User: How does an antibody grip a surface where arginines and aspartates sit close together, with only small nonpolar patches between them? The target is a PDZ domain-containing protein from Streptomyces, and the binder is an antibody Fv.

Target: MKRQTAVAPAPAPSTAPRTAPSAPVVTRLGVEVADDRRPGALVVAVHVPGPGSSAGLVRGDVLLSFGATRVDSAADLARAVARARPGDAVELTVRRRGGGHQQLTAVPGIVT

Starting design: VH: EVQLVESGGGLVQPGGSLRLSCAASGFTISNAILSWVRQAPGKGLEWVATIDTDRGSTYYLDSVKGRFTISRDSSKNTLYLQMNSLRAEDTAVYYCAPNHLSPTGYWGQGTLVTVSS VL: DIQMTQSPSSLSASVGDRVTITCKASQNTYDFLAWYQQKPGKAPKTLIYLASSLQTGVPSRFSGSGSGTDFTLTISSLQPEDFATYFCLQSLSPYLTFGQGTKVEIK

Structure prediction before any mutation:
Amino acid sequence: MKRQTAVAPAPAPSTAPRTAPSAPVVTRLGVEVADDRRPGALVVAVHVPGPGSSAGLVRGDVLLSFGATRVDSAADLARAVARARPGDAVELTVRRRGGGHQQLTAVPGIVT
Amino acid sequence: EVQLVESGGGLVQPGGSLRLSCAASGFTISNAILSWVRQAPGKGLEWVATIDTDRGSTYYLDSVKGRFTISRDSSKNTLYLQMNSLRAEDTAVYYCAPNHLSPTGYWGQGTLVTVSS
Amino acid sequence: DIQMTQSPSSLSASVGDRVTITCKASQNTYDFLAWYQQKPGKAPKTLIYLASSLQTGVPSRFSGSGSGTDFTLTISSLQPEDFATYFCLQSLSPYLTFGQGTKVEIK
Repeated sequence: MKRQTAVAPAPAPSTAPRTAPSAPVVTRLGVEVADDRRPGALVVAVHVPGPGSSAGLVRGDVLLSFGATRVDSAADLARAVARARPGDAVELTVRRRGGGHQQLTAVPGIVT
Repeated sequence: EVQLVESGGGLVQPGGSLRLSCAASGFTISNAILSWVRQAPGKGLEWVATIDTDRGSTYYLDSVKGRFTISRDSSKNTLYLQMNSLRAEDTAVYYCAPNHLSPTGYWGQGTLVTVSS
Repeated sequence: DIQMTQSPSSLSASVGDRVTITCKASQNTYDFLAWYQQKPGKAPKTLIYLASSLQTGVPSRFSGSGSGTDFTLTISSLQPEDFATYFCLQSLSPYLTFGQGTKVEIK
């Protein structure tokens, strides 16, 4: 299996181990995301209140894009959210648990 | 509303060079993944190049690798394709390929490149 | 490389018919597949993204289904303006690959 979001590492065959998803990543969207077997950032927790809950994100959603940025992993989402200006609206593409897709609008916040 | 407008095509002799531009509006191309796709007269669609600036990667069709360079200028919200050492088989209409992972994935009208003596 | 194979290469159908076009990928593409319509002399137009999501402004008679390696574009009731060539595209890989196209002719 080769991911096209393969990604930042050099095309090294085995020295950059593919680790299993470890701890979820907390983002300024007020959600915790983890890697899934499919490309995307899997929402494993939604903090309430928060930008993610206000945008309509729910546990089990898979984020596929954040604005113009394609999201193939939890790390991709974390980088994209970190670059976003707090307070600016950003369009998200999500795959819902049932397989349908939806566009959402989120406003990232400042994390204290 | 999303728009992509290609320009810079024209008639050029074999071995010549052209730079194509794709001006984007309605979204910011910073950290976007964008591609060039071409269509020779009467033929299907052929992928040419992809830029993924979030990860710092570029990807090329084997037959254009070393001759074509995909790049972008975020201040102008514009994607480029620098085409050097042009060959007759590069004759095609060139399109910016939209981000097909979202509803912002509209195609422009393309720009014609003709490589002929 | 992920190869995309469309079937049929061409078809003829009457207005009102249900038309089905298929696309097979040589490897799992999950739902990273799109469908395009192209009329002669015109730019391609996006119909479906992420296998099943309808692009804004596209009539609801168009639908996409499938995942993994087998994908289908359906036109539920063919209209005269649907005469065109249809292409699938896999976008899992940054090395994009298109199907060879399906020409739909109206009887």

Advisor: It has to balance charge, hydrogen bonding and shape. All structures and binding effects here are computed, not measured. Binder residues are marked HC or LC for heavy or light chain and numbered sequentially along each; unmarked residues are the target's. Each trial is compared with the parent sequence, the best design so far.

User: Is HC D54N favourable for binding?

Advisor: Yes, it is predicted to be favourable, and it joins the parent sequence. In CDR-H2, the aspartate forms salt bridges with R79 and R83 but lies near the negative D76 on the same helix. Asparagine hydrogen-bonds to R83 and packs on T69, while the shifted pose brings LC L92 against P39. Relieving the repulsion may outweigh losing the salt bridges.

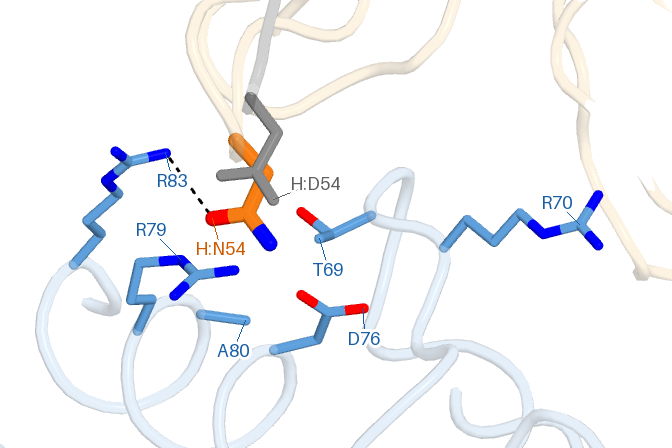
HC D54N beside D76, R79 and R83, with the old side chain gray, the new one orange and target residues blue. Throughout, dashed lines are the polar contacts of just the one model drawn; the text follows the consensus of the predictions, so the two can differ.

User: Label HC N31E with LC Y30R as gain, loss or neutral.

Advisor: A large predicted loss. In the parent sequence, HC N31 touches R83 and hydrogen-bonds to T69 through its backbone, while LC Y30 rests on R38 and P39. The variant has no reliable pose. Placing arginine near R38 could be costly, but the two mutations cannot be separated.

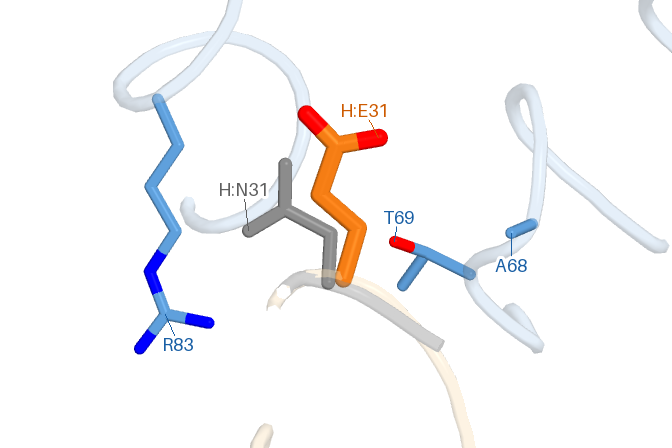
HC N31E laid onto the parent's pose, near A68, T69 and R83.

User: Does LC S91G hurt binding?

Advisor: Yes, the model says it hurts badly, leaving no trustworthy pose. This CDR-L3 serine hydrogen-bonds to R70 through its backbone. Glycine could do that too, so its extra flexibility may be unsettling the loop.

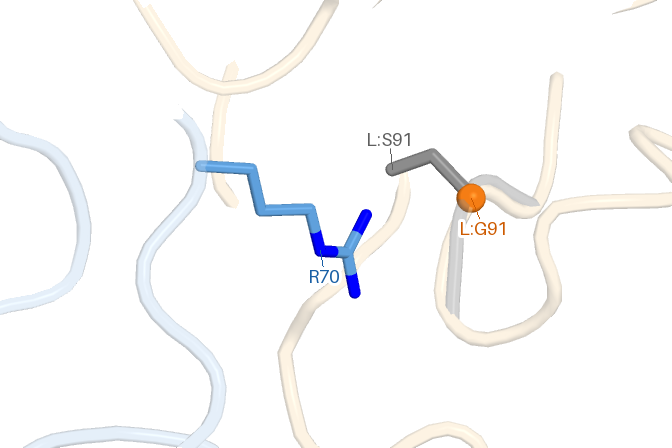
LC S91G laid onto the parent's pose, near R70.

User: Compared with the parent sequence, does HC F27R improve binding?

Advisor: No, predicted binding declines. The CDR-H1 phenylalanine lies against A68, whereas arginine finds no stable partner. The pose moves and LC L92 leaves P39. A charged side chain seems a poor substitute at this nonpolar contact.

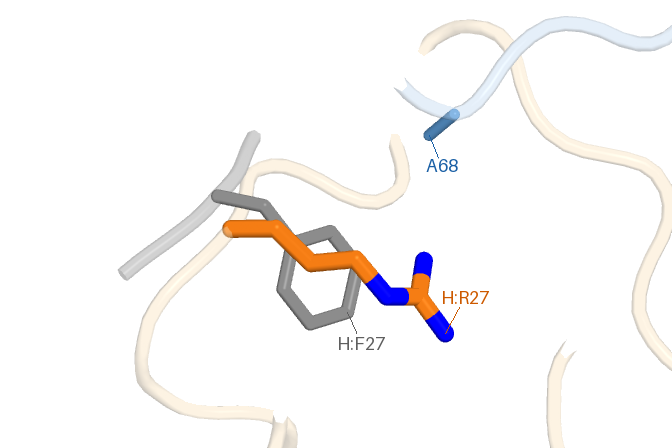
HC F27R near A68.

User: Would you expect LC L50V to help engage the target?

Advisor: No, it should hinder engagement. Leucine in CDR-L2 spans L64 and H101; the shorter valine touches T93 and H101 but misses L64. As the pose adjusts, LC Y49 settles on Q103, but LC S53 loses its hydrogen bond to H101. Leucine's reach probably matters.

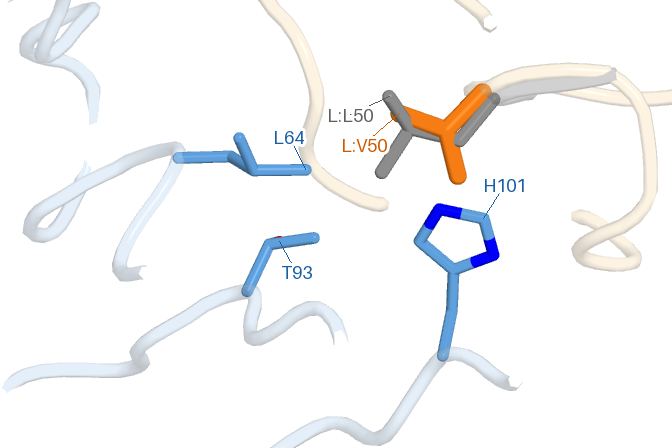
LC L50V near L64, T93 and H101, with the old binder laid onto the new pose.

User: Is LC F32V with LC S53N a favourable change?

Advisor: No, it is predicted to be strongly unfavourable. LC F32 covers P39 and L64, and LC S53 hydrogen-bonds to H101. The variant cannot be placed with confidence. Removing the ring could leave a nonpolar gap, though this trial isolates neither mutation.

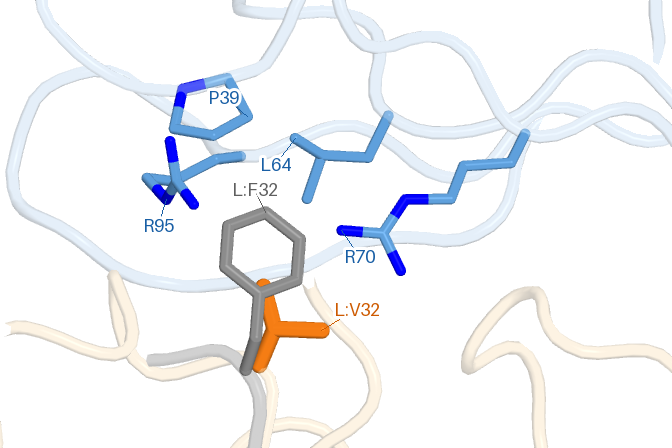
LC F32V laid onto the parent's pose, near P39, L64 and R70.

User: Gain, loss or neutral for HC L101S with LC L92Y?

Advisor: A large computed loss, with no dependable pose. HC L101 in CDR-H3 packs against L64, while LC L92 touches P39 and offers R70 a backbone hydrogen bond. One leucine becomes small and polar, the other bulky, and either could be responsible.

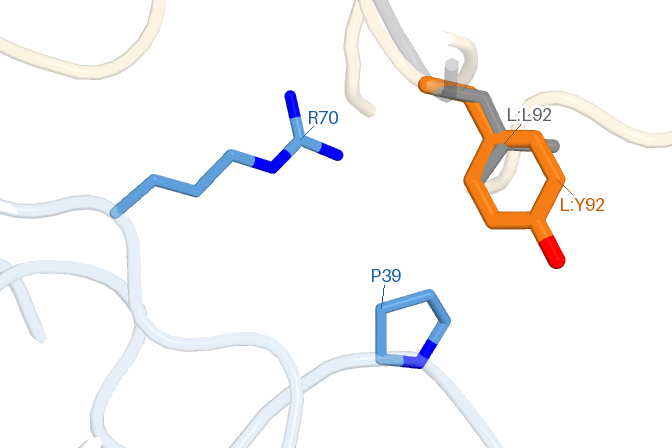
LC L92Y laid onto the parent's pose, near P39 and R70.

User: Does LC Y49W hurt binding?

Advisor: No, predicted binding is essentially unchanged. This framework tyrosine only grazes Q103, while tryptophan packs on T93 and Q103 in a shifted pose. The larger ring appears to fit without adding any benefit, so it is not kept.

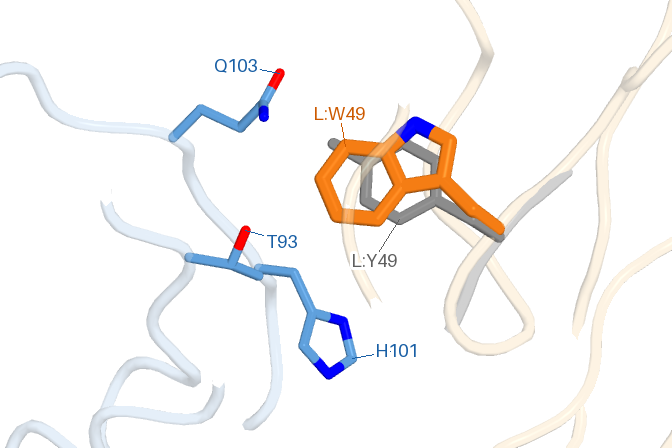
LC Y49W near T93 and Q103, with the old binder laid onto the new pose.

User: Does HC S102P with LC L50V improve on the parent sequence?

Advisor: No, modelled binding declines. HC S102 brushes T93 and Q103; proline adds only a faint touch on G67. Valine again misses L64, and the shift separates HC N54 from T69 and HC P103 from Q103. LC L50V is unfavourable alone, so the proline's own effect is unclear.

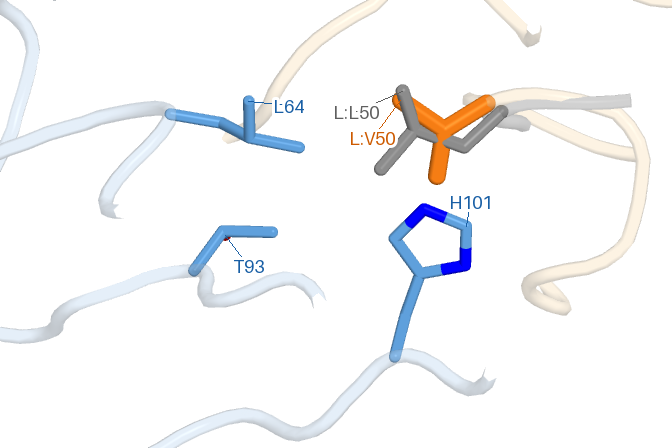
LC L50V near L64, T93 and H101.

User: Would you expect LC D31E to help?

Advisor: No, predicted engagement is about the same, and the parent sequence stays. Both acids in CDR-L1 form a salt bridge with R95 and a hydrogen bond to H101. Glutamate also packs on both, but that may be offset as LC S53 loses its bond to H101 and LC L92 leaves P39.

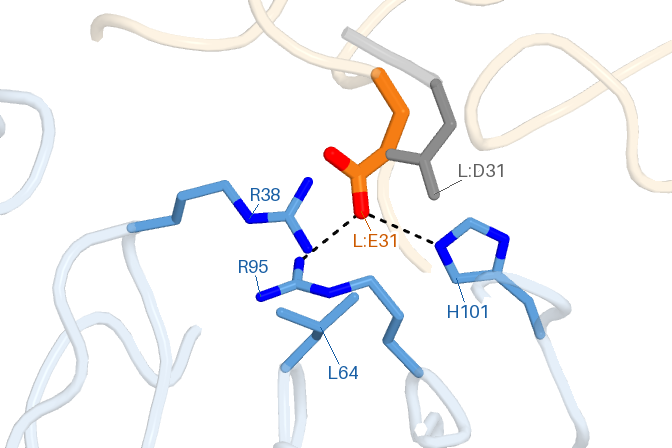
LC D31E near R95 and H101.

User: Is HC H100W with LC L92E favourable?

Advisor: No, the prediction is unfavourable. HC H100 scarcely reaches A68, and tryptophan makes no lasting contact. LC E92 keeps the backbone bond to R70 but gives up leucine's packing on P39. That may contribute, although both mutations and a pose shift arrive together.

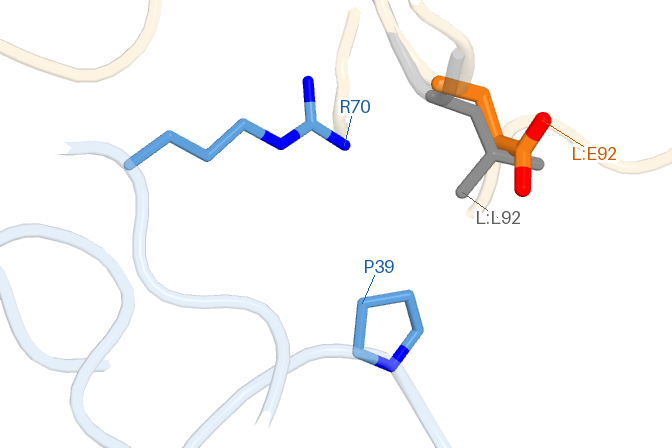
LC L92E near P39 and R70.

User: How would you label HC A32P?

Advisor: A large predicted loss. The alanine sits against A68, while proline meets T69 instead. Neighbouring HC N31 moves onto A68 and loses its backbone hydrogen bond to T69. Proline's rigid backbone probably distorts CDR-H1.

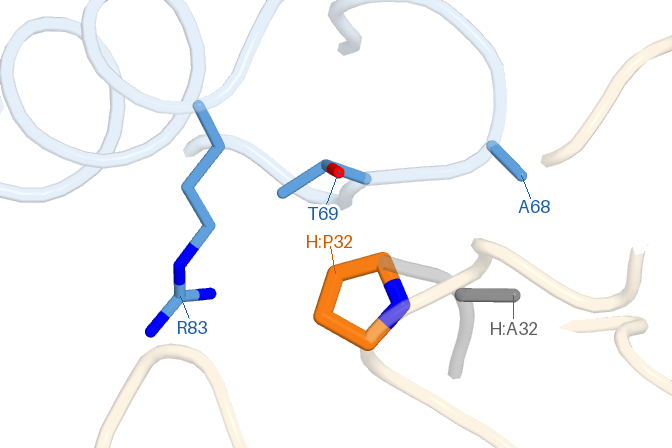
HC A32P near A68, T69 and R83.

User: Does HC S102G with LC Y30N hurt binding?

Advisor: Yes, severely in the prediction, and no credible pose emerges. HC S102 has only glancing contacts with T93 and Q103, whereas LC Y30 lies on R38 and P39. Losing that ring could matter, but so could loosening CDR-H3 with glycine.

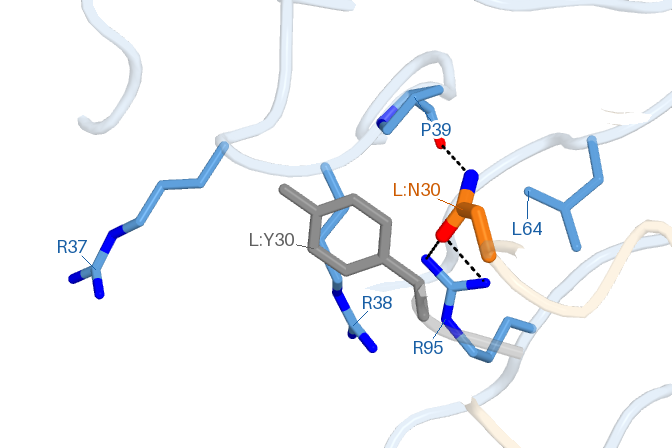
LC Y30N laid onto the parent's pose, near R38 and P39.

User: Against the parent sequence, does LC Y49F with LC S53N improve binding?

Advisor: Yes, predicted binding improves, and both are carried forward. LC F49 packs on Q103, which tyrosine only skims. LC N53 retains serine's hydrogen bond to H101 and adds packing. In the shifted pose, HC I33 gains a backbone-to-backbone hydrogen bond with A68. The credit belongs to the pair, and the result suggests LC F32V was the likelier problem when LC S53N appeared earlier.

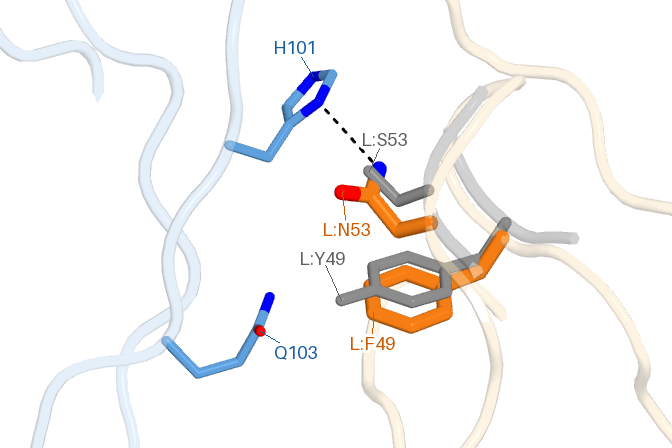
LC Y49F and LC S53N near Q103 and H101.

User: Would you expect LC L92Y alone to help?

Advisor: No, it should hinder engagement. Tyrosine preserves leucine's P39 packing and backbone bond to R70, so local contacts do not explain it. The pose shifts, bringing LC F32 onto R70 but breaking the bond between HC I33 and A68, which may be the cost.

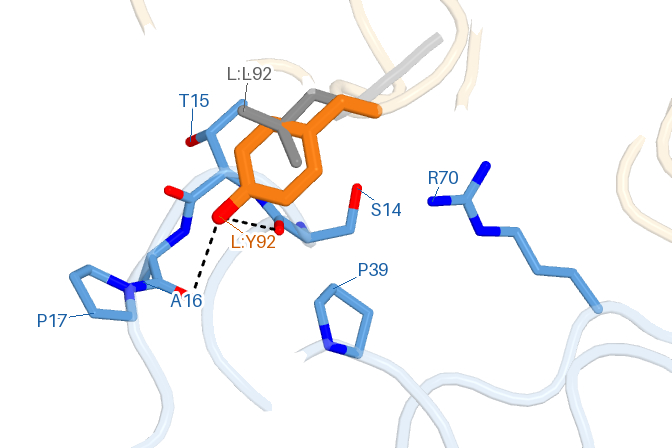
LC L92Y near P39 and R70, with the old binder laid onto the new pose.

User: Is HC L101T favourable?

Advisor: No, it is computed to be unfavourable. Leucine now packs on R70 and makes a backbone hydrogen bond to T93. Threonine keeps that bond and adds others to L64 and S65, but loses the packing. HC F27, HC S30 and HC N54 gain contacts, yet HC N31 and HC I33 lose their backbone bonds, and HC I33 leaves R70. The new polar contacts apparently cannot compensate.

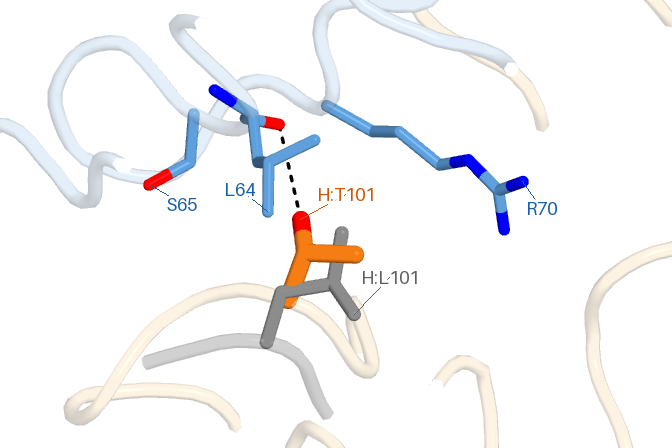
HC L101T near L64, S65 and R70.

User: Which design comes out best, and what does this target want?

Advisor: The best carries HC D54N, LC Y49F and LC S53N. It is predicted to bind better than the start, with moderate confidence in the modelled interface.

Final design: VH: EVQLVESGGGLVQPGGSLRLSCAASGFTISNAILSWVRQAPGKGLEWVATIDTNRGSTYYLDSVKGRFTISRDSSKNTLYLQMNSLRAEDTAVYYCAPNHLSPTGYWGQGTLVTVSS VL: DIQMTQSPSSLSASVGDRVTITCKASQNTYDFLAWYQQKPGKAPKTLIFLASNLQTGVPSRFSGSGSGTDFTLTISSLQPEDFATYFCLQSLSPYLTFGQGTKVEIK

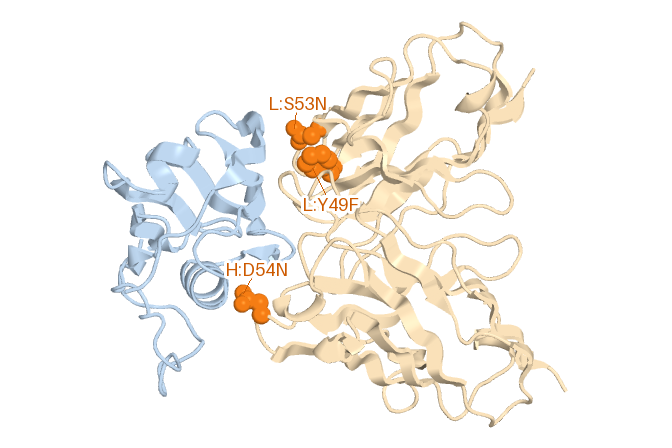
The final complex, with the target pale blue, the binder pale orange and the changed side chains as orange spheres.

The predictions favor matching local charge: neutral asparagine at HC 54 between D76 and R83, and either acid at LC 31 facing R95. HC R55 pairs with D72 and D76, though it is never varied.

They also favor leucines at LC 50, LC 92 and HC 101, covering L64, P39 and R70, and the pairing of LC F49 and LC N53 against Q103 and H101. Rings at LC 30 and LC 32 look worth keeping, on evidence from double mutations only.

Backbone hydrogen bonds to A68, T69 and R70 appear to anchor the loops. The predictions argue against proline at HC 32, glycine at LC 91, arginine at HC 27, and trading nonpolar packing merely for more hydrogen bonds.